The target is a type II toxin-antitoxin system toxin of the PemK/MazF family, from a Verrucomicrobiota bacterium.

Target sequence: MRLELFSSVREGDQPNLVCLQNSKLTALPTVLVCPLKESMAMTPLRVRFSLGGKDWVVACDLLRPIHRQGLRPMGYLDEKTSVEIVQTFLRILPGPFAEAGLRPGFRYERRGR

Starting nanobody, numbered sequentially along the chain: QVQLVESGGGLVQAGGSLRLSCAASGFTSSDYWTHWYRQAPGKEREWVAAIHAITGDTHYADSVKGRFTISRDNAKNTVYLQMNSLKPEDTAVYYCNVIIVYRNNTIDKYWGQGTQVTVSA

Predicted complex (target, then binder):
């Protein structure tokens, strides 16, 4: 599983967004994204990683919907970083989903939610 | 050697059409996006459209959606930008660009030299 990188600005060739939207949800007019910057205050809900020889930070806590129209696709993150970002985001969700984000291999049970 | 060569620019009256080409050679990967950008005099370069080499997925800037169509001919390794209903504000040098993000998070970026599009009122 590899998360997609986007840019929402008119110019430049650098990404500024990581998409957490399930790739099968292609009919929706919006996508869920988190901001990505070279410098950002670190918290437990933020992930630092290397991309293109530079350090970047994604803020999972600043998740927001944005219109798909006008987003520049910039490629895909590696699998390890993509999993770490998703696991970090799961900590925002209540109940067993937050625990799934903290424990590798944790499996939640469906309870009719 | 990786190369991107744009062609198809020219002078056209408002309401007219042009088709730009971006011929690519020397790439070893097929998993990448090809982009068109444009830059008018005195302005910053702006993104126009993108197409994925494998899936054929497309994205457009709001300013061109419905008027421009990006497409790809895999046999010729060439990306096209069909520009219809051209306006004077579409006047710019158009550049193609390829960005490759590899599975190890390394990035290659390539730019063409540009082709001039001029739309007269």
């Amino acid at each position: 599983m590899r998360l997609e990188l986007f840019s929402s600005v008119r110019e430049g060739d650098q990404p500024n967004l990581v998409c957490l939207q399930n790739s099968k949800l292609t009919a929706l007019p919006t996508v869920l994204v988190c901001p990505l910057k070279e410098s950002m205050a670190m918290t437990p809900l933020r992930v630092r990683f290397s991309l293109g020889g530079k350090d970047w930070v994604v803020a999972c806590d600043l998740l927001r919907p944005i219109h798909r129209q006008g987003l520049r696709p910039m490629g895909y993150l590696d699998e390890k970083t993509s999993v770490e970002i998703v696991q970090t985001f799961l900590r925002i969700l209540p109940g067993p989903f937050a625990e799934a984000g903290l424990r590798p291999g944790f499996r939640y049970e469906r309870r009719g939610r | 050697q990786v190369q991107l060569v744009e062609s198809g620019g020219g002078l056209v009256q408002a309401g007219g059409s042009l088709r730009l080409s971006c011929a690519a050679s020397g790439f070893t990967s097929s998993d990448y996006w090809t982009h068109w950008y444009r830059q008018a005099p005195g302005k910053e370069r702006e993104w126009v459209a993108a197409i994925h080499a494998i899936t054929g997925d497309t994205h457009y800037a709001d300013s061109v959606k419905g008027r421009f169509t990006i497409s790809r001919d895999n046999a010729k390794n060439t990306v096209y930008l069909q520009m219809n209903s051209l306006k004077p504000e579409d006047t710019a040098v158009y550049y193609c660009n390829v960005i490759i993000v590899y599975r190890n998070n390394t990035i290659d970026k390539y730019w063409g030299q540009g082709t001039q599009v001029t739309v007269s009122a």

Both the structures and the effects described here were computed by a structure prediction model, not measured, and may not reflect real binding.

The first variant carried tyrosine in place of His52 in CDR2 and valine in place of Ile107 in CDR3. In the starting design, which served as the first baseline, His52 only grazed target Tyr76, while Ile107 lay against target Leu51 and Gly52. The variant came out behind in the prediction, and the baseline was kept. Tyr52 made no lasting contact with the target, whereas Val107 still touched Leu51 and Gly52. Valine's smaller side chain may have filled that site less well, but the two substitutions were not separated.

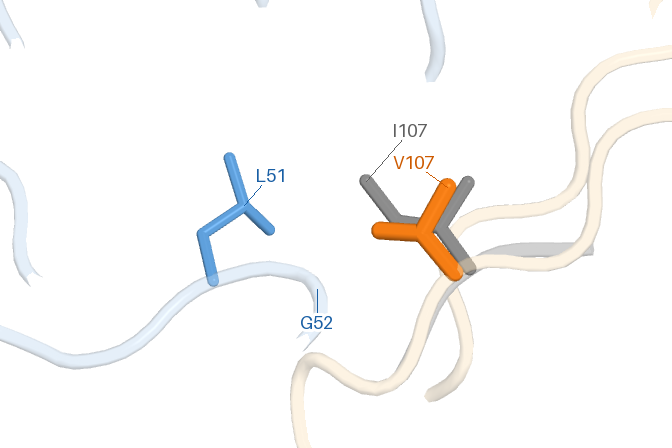
Close-up of valine in place of Ile107 near target Leu51 and Gly52, with the old side chain gray, the new one orange and the target's residues blue. Throughout, dashed lines are the polar contacts of just the one model drawn; only those that persist from model to model count as bonds in the text.

The next variant changed three CDR3 residues: proline in place of Val101, phenylalanine in place of Arg103 and leucine in place of Thr106. Val101 made a hydrogen bond to target Arg2 through its own backbone and rested on Gly75. Arg103 lay along Arg2 despite their matching charges, and Thr106 came only marginally near Gly52. The combination was predicted to destabilize the complex strongly, so the baseline stood. The model did not settle on a reliable binding pose, leaving no new contacts to interpret. Proline restricts the backbone and may have disturbed the loop, though the other two changes could also have contributed.

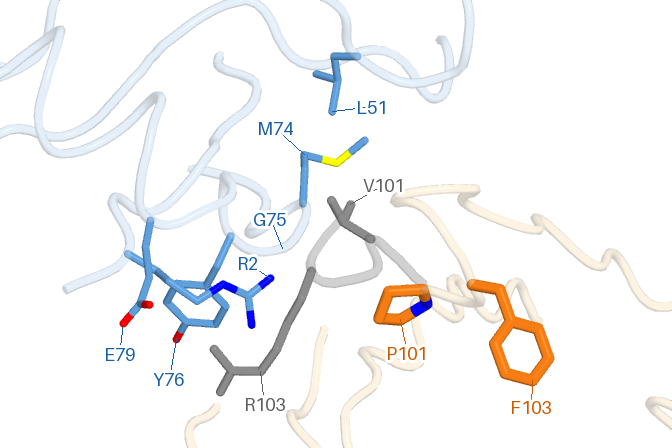
Close-up of proline in place of Val101 and phenylalanine in place of Arg103, laid onto the earlier design's pose, with target Arg2, Leu51, Met74, Gly75, Tyr76 and Glu79.

Proline in place of Ala50 in CDR2 was then combined with threonine in place of Asn105 and valine in place of Thr106, both in CDR3. Ala50 sat against target Pro73, and Thr106 had only a marginal contact with Gly52. Asn105 was far more engaged: its side chain hydrogen-bonded to Asp78 and to the backbones of Ser50 and Asp78, its backbone paired with that of Gly52, and it also touched Leu51. Predicted affinity fell sharply, and the baseline did not change. Again the binding pose was unreliable. Threonine lacks asparagine's amide group, so it was probably a poor substitute in that hydrogen-bonding network, but the effect cannot be assigned to one position.

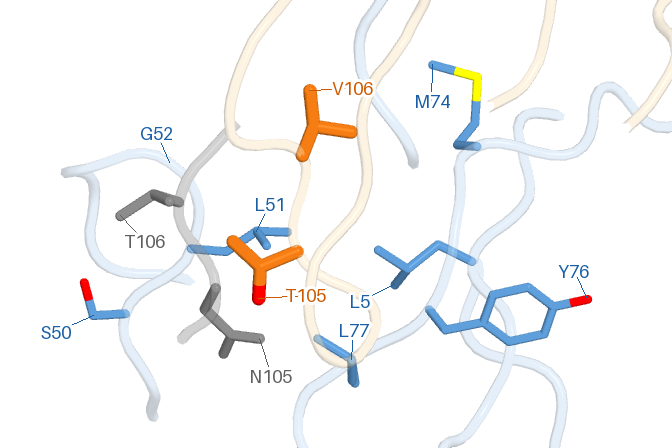
Close-up of threonine in place of Asn105 and valine in place of Thr106, laid onto the earlier design's pose, with target Leu5, Ser50, Leu51, Gly52, Met74, Tyr76 and Leu77.

A single substitution followed, threonine in place of Lys109 in CDR3. Lys109 formed a salt bridge with target Asp13 and a hydrogen bond to that residue's backbone. The predicted effect was essentially neutral, and the baseline was retained. Thr109 still touched Asp13 but made neither the salt bridge nor the hydrogen bond. The charge pair therefore seemed to add little to predicted binding at this position.

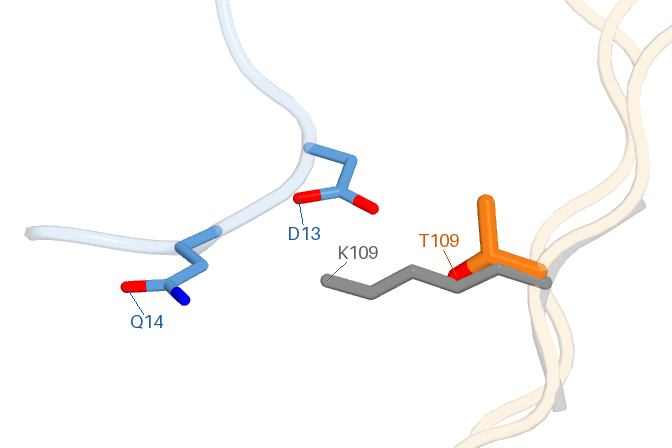
Close-up of threonine in place of Lys109 near target Asp13 and Gln14.

Another variant combined methionine in place of Trp33 in CDR1 with tryptophan in place of Tyr102 and glutamine in place of Asn105 in CDR3. Trp33 covered target Pro73, Tyr102 skimmed Arg2, and Asn105 held the bonds to Ser50, Gly52 and Asp78 described above. This combination was predicted to diminish binding severely, and it was not carried forward. No dependable pose emerged. Glutamine keeps the amide but is longer, and methionine loses the aromatic ring; either change may have mattered, and the variant does not show which.

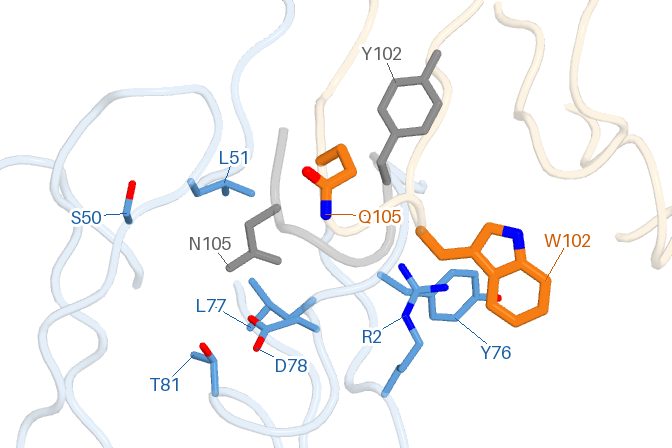
Close-up of glutamine in place of Asn105 and tryptophan in place of Tyr102, laid onto the earlier design's pose, with target Arg2, Ser50, Leu51, Tyr76, Leu77, Asp78 and Thr81.

The same two contact positions, 33 and 105, were altered again, with phenylalanine in place of Trp33 and arginine in place of Asn105. The old residues faced Pro73 and the Ser50 to Asp78 region, respectively. This pair was predicted to boost binding and became the new baseline. Phe33 touched both Pro73 and Tyr76. Arg105 kept the hydrogen bond to the Ser50 backbone and the backbone pairing with Gly52, while adding a salt bridge with Asp78 and hydrogen bonds with Ser50 and Thr81. Binder His59 lost its hydrogen bond to the Leu71 backbone. Arginine's positive charge plausibly suited Asp78, although the two substitutions were tested only together.

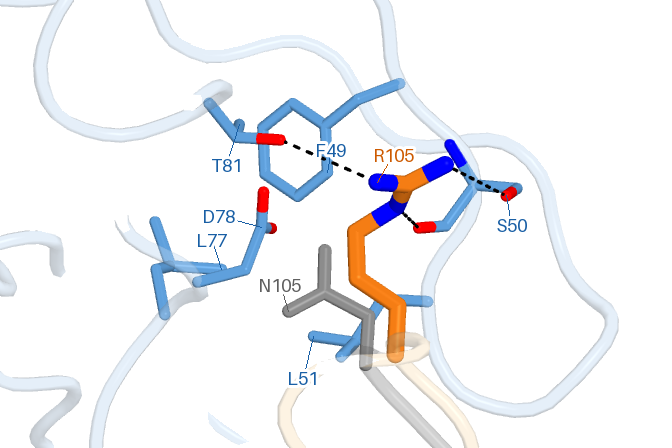
Close-up of arginine in place of Asn105 near target Phe49, Ser50, Leu51, Leu77, Asp78 and Thr81.

From this baseline, glycine in place of Asp31, leucine in place of Phe33 and serine in place of Arg105 were introduced together. Asp31, in CDR1, formed a salt bridge with target Arg2; Phe33 lay on Pro73 and Tyr76; Arg105 bridged to Asp78. The variant fell far behind in the prediction, and the baseline stayed in place. The model gave no trustworthy pose. The substitutions removed two charged partners and an aromatic ring, a likely but undivided set of losses.

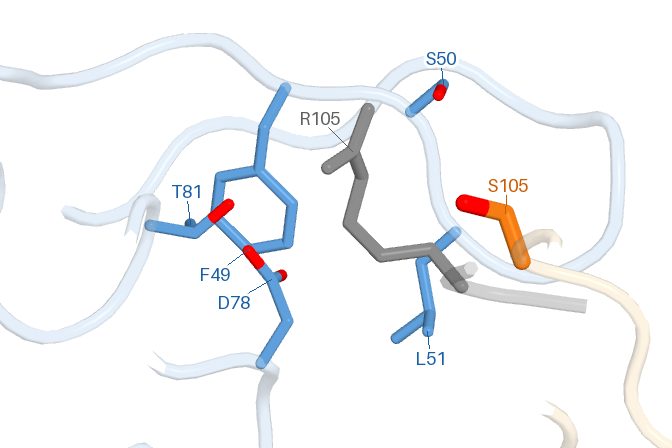
Close-up of serine in place of Arg105, laid onto the earlier design's pose, with target Phe49, Ser50, Leu51, Asp78 and Thr81.

Proline in place of Arg103 was next paired with lysine in place of Arg105. Arg103 now formed a salt bridge with target Glu79 while still lying close to the like-charged Arg2, and Arg105 held its bonds to Ser50, Gly52, Asp78 and Thr81. The predicted effect was strongly negative, so the pair was dropped. Pro103 had only a marginal contact with Asp78. Lys105 kept the backbone pairing with Gly52 and a hydrogen bond with Thr81, but not the salt bridge with Asp78 or the hydrogen bonds with Ser50. Binder Trp47 also lost Leu71, and Val101 lost Leu5. Lysine keeps the positive charge but has fewer hydrogen-bonding groups than arginine, which may explain part of the fall.

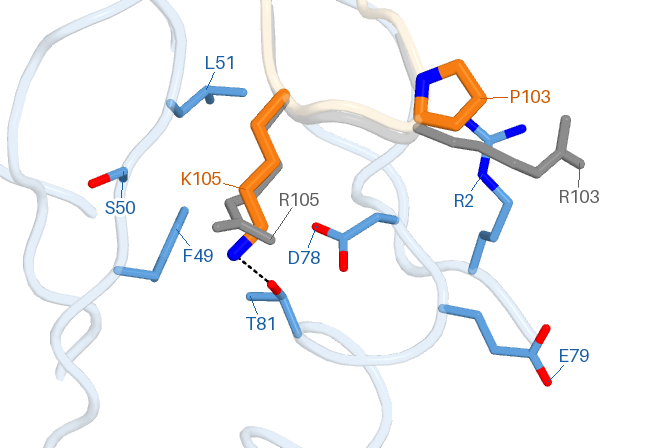
Close-up of lysine in place of Arg105 and proline in place of Arg103 near target Arg2, Phe49, Ser50, Leu51, Asp78, Glu79 and Thr81.

Isoleucine in place of Val101 was tested alone. In this baseline, Val101 rested on target Leu5. Predicted affinity rose, and the variant became the baseline. Ile101 contacted Met74 instead. Its larger hydrophobic side chain probably suited this nonpolar patch.

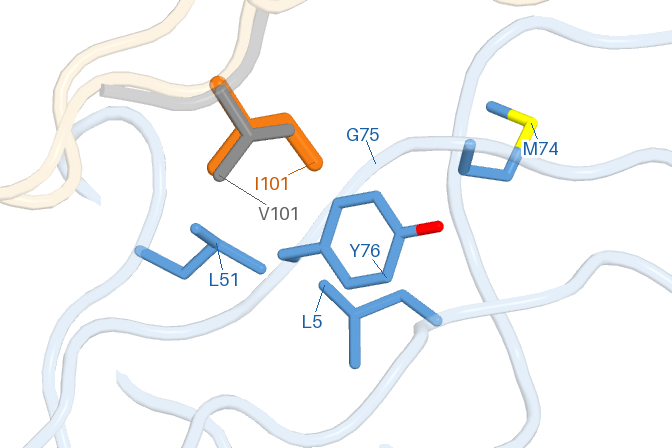
Close-up of isoleucine in place of Val101 near target Leu5, Leu51, Met74, Gly75 and Tyr76.

Three substitutions were then combined: phenylalanine in place of Ser29 in CDR1, and valine in place of Ile99 and leucine in place of Asp108 in CDR3. Ser29 and Asp108 had no lasting contact with the target, while Ile99 lay against Asp13. The variant was predicted to destabilize the complex by a wide margin, and the baseline held. Phe29 and Leu108 gained no contacts, and Val99 just reached Met74. Elsewhere on the binder, Glu44 formed a salt bridge with Arg10 and moved away from Glu11, and His52 and Thr55 engaged Tyr76, but Trp47 lost its backbone pairing with Arg10 and its contact with Gly70. Valine's smaller size may have weakened the site at 99; the contacts do not fully explain so large a drop.

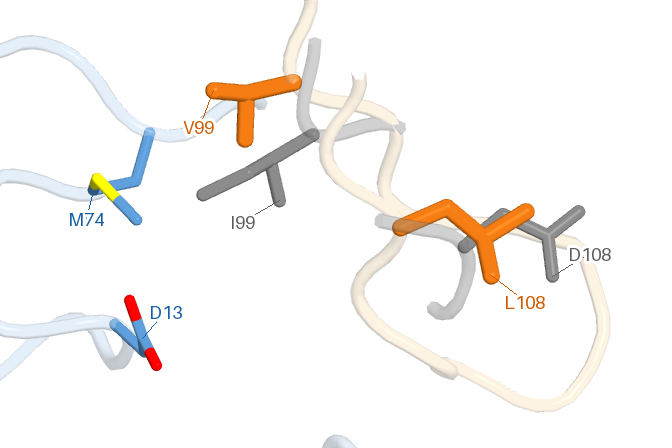
Close-up of valine in place of Ile99 and leucine in place of Asp108 near target Asp13 and Met74.

The following variant kept phenylalanine in place of Ser29 and valine in place of Ile99 but left Asp108 intact. As before, Ser29 had no lasting contact and Ile99 lay against target Asp13. It came out behind the baseline, though by less than the triple variant, and was not adopted. Val99 again only brushed Met74. His52 and Thr55 approached Tyr76 and Glu44 bridged to Arg10, while Trp47 lost its links to Arg10, Gly70 and Leu71. The comparison suggests that leucine at 108 had added to the predicted penalty in that setting.

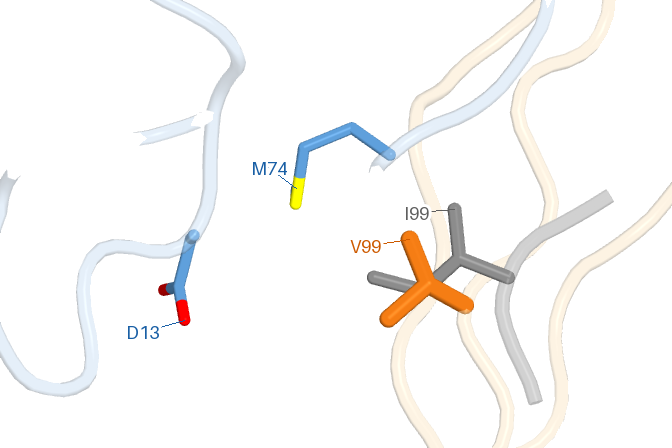
Close-up of valine in place of Ile99 near target Asp13 and Met74.

Histidine in place of Ile100, also in CDR3, altered a residue without a lasting target contact. Predicted affinity fell, and the baseline was unchanged. His100 made no contact either, but the whole pose shifted: His52 and Thr55 gained contacts with target Tyr76, whereas Trp47 lost Arg10, Gly70 and Leu71. A polar ring in place of a hydrophobic side chain may have unsettled the loop, but the contacts do not establish this.

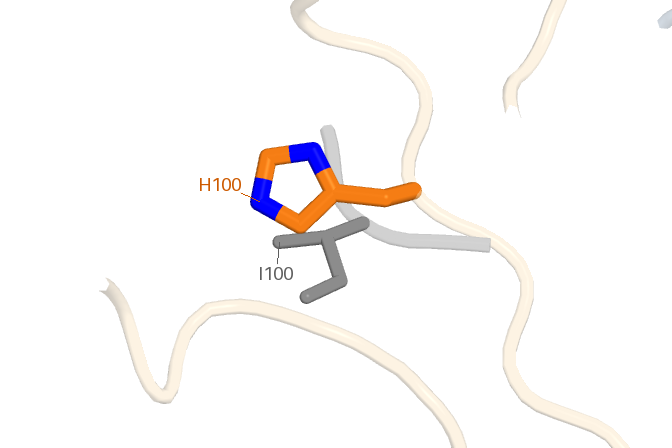
Close-up of histidine in place of Ile100, with no target residue close enough to be drawn.

Tyrosine in place of Arg105 tested that position alone. Arg105 still carried the salt bridge with target Asp78 and the hydrogen bonds with Ser50 and Thr81. The substitution was predicted to diminish binding, leaving the baseline as it was. Tyr105 touched Ser50, Leu51 and Gly52, hydrogen-bonded with Asp78, and paired through its backbone with Gly52 and Gly53. The uncharged tyrosine could not replace the salt bridge, a plausible reason for the loss. Trp47 again gave up its contacts with Arg10, Gly70 and Leu71.

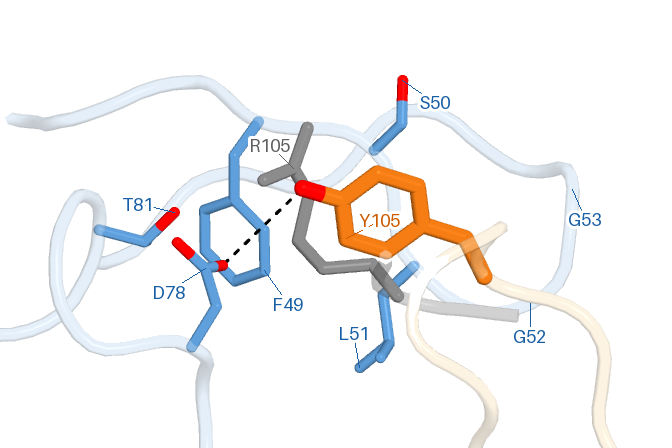
Close-up of tyrosine in place of Arg105 near target Phe49, Ser50, Leu51, Gly52, Gly53, Asp78 and Thr81.

Aspartate in place of the same Arg105 reversed the charge facing target Asp78. The predicted effect was negative, and Arg105 was retained. Only a backbone pairing with Gly53 remained at this position. Repulsion between two negative side chains probably disfavored the old arrangement. Arg45, His52 and Thr55 gained contacts elsewhere, but Trp47 lost the same three as before.

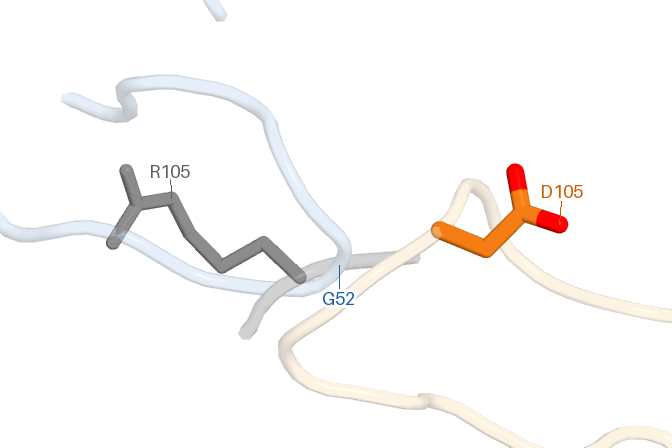
Close-up of aspartate in place of Arg105, with the old binder laid onto the new pose, near target Gly52.

Threonine in place of Tyr102, leucine in place of Asp108 and serine in place of Lys109 were introduced together. Tyr102 and Asp108 lacked lasting target contacts; Lys109 formed a salt bridge with Asp13. The trio came out ahead in the prediction and became the baseline. Thr102 and Leu108 still made no lasting contact, and Ser109 hydrogen-bonded with Asp13. Meanwhile, Phe33 and Ile99 gained Met74, and Ile101 gained Leu5. These added nonpolar contacts may account for the gain, but no single substitution can be credited.

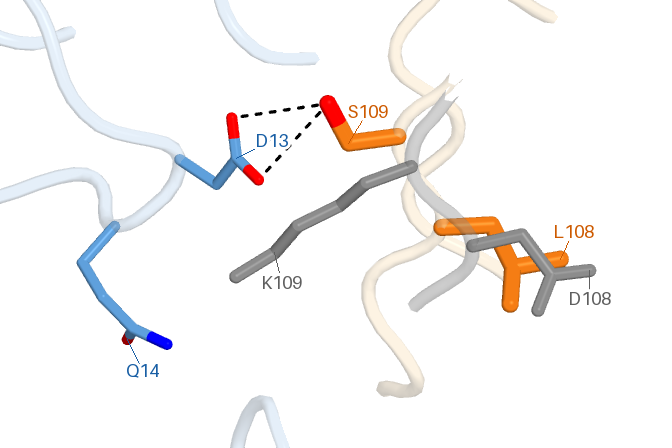
Close-up of serine in place of Lys109 and leucine in place of Asp108 near target Asp13 and Gln14.

Tyrosine in place of His59 in CDR2 was joined with serine in place of Ile107 in CDR3. His59 touched target Phe6 and Pro73, and Ile107 covered Asp13, Gln14, Leu51 and Gly52. The pair was predicted to destabilize the complex severely and was set aside. No reliable pose was found. Small, polar serine probably could not replace isoleucine's nonpolar contact with Leu51, though the change at 59 may have contributed.

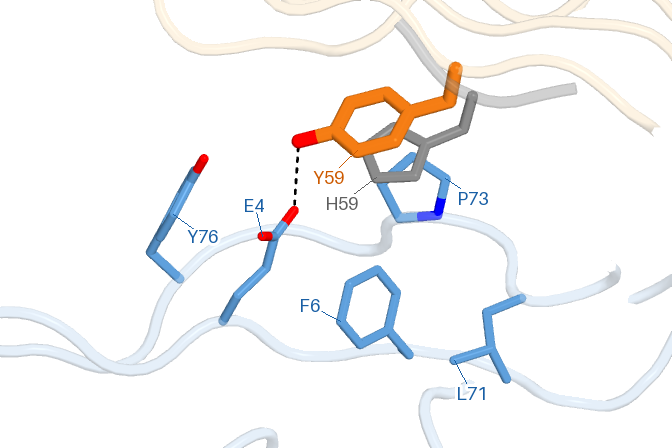
Close-up of tyrosine in place of His59 near target Glu4, Phe6, Leu71, Pro73 and Tyr76.

The remaining variant combined glutamate in place of Asp31, phenylalanine in place of Ile101 and valine in place of Ile107. Asp31 bridged to target Arg2, Ile101 touched Leu5, Met74 and Gly75, and Ile107 covered the Asp13 to Gly52 area. Predicted affinity dropped sharply, and the baseline survived. The pose was again unreliable. Phenylalanine may have been too bulky at 101, but the three effects remain entangled.

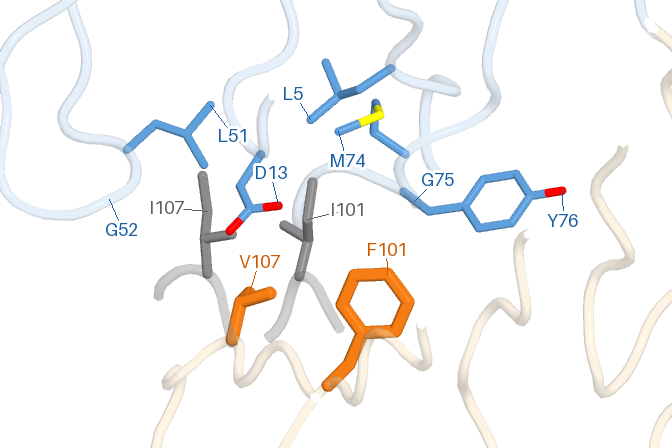
Close-up of phenylalanine in place of Ile101 and valine in place of Ile107, laid onto the earlier design's pose, with target Leu5, Asp13, Leu51, Gly52, Met74, Gly75 and Tyr76.

The best design overall was therefore the baseline with Phe33, Ile101, Thr102, Arg105, Leu108 and Ser109, predicted to bind far better than the starting nanobody.

Final sequence: QVQLVESGGGLVQAGGSLRLSCAASGFTSSDYFTHWYRQAPGKEREWVAAIHAITGDTHYADSVKGRFTISRDNAKNTVYLQMNSLKPEDTAVYYCNVIIITRNRTILSYWGQGTQVTVSA

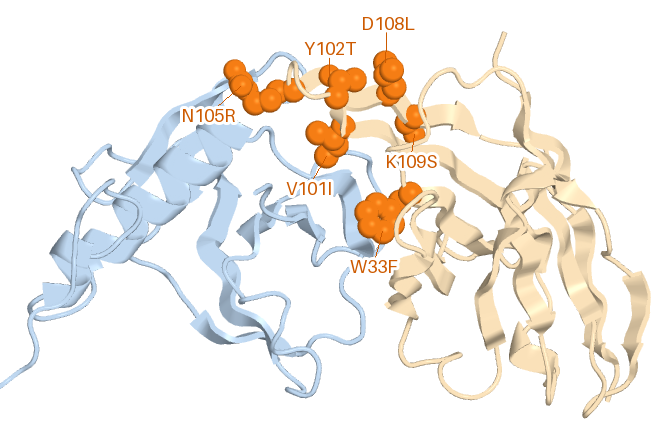
The whole final complex, with the target pale blue, the binder pale orange and the side chains that differ from the start shown as orange spheres.

For this target, the predictions favored arginine at binder position 105, where it met Asp78, Ser50 and Thr81. Tyrosine and aspartate each did worse there on their own; serine and lysine did so only alongside other changes. Position 33 appeared to want an aromatic side chain against Pro73, Met74 and Tyr76, with phenylalanine part of a favorable pair and methionine and leucine appearing only in poor combinations. At 101, isoleucine was favored over valine by a direct test, while proline and phenylalanine belonged to combinations that failed badly in the prediction.

Isoleucine at 99 and 107 also seemed worth keeping for nonpolar contact, although every replacement there was tested with other changes. The same doubt applies to Asp31, which paired with Arg2, and to Arg103, which paired with Glu79. Position 109 was more tolerant: losing the lysine charge cost little in the prediction, and serine fitted within a favorable trio. Leucine at 108 depended on its setting. The predictions advise against a negative charge opposite Asp78 and against histidine at 100, even though residue 100 made no lasting contact itself. They also give reason for caution with proline in the contacting loops.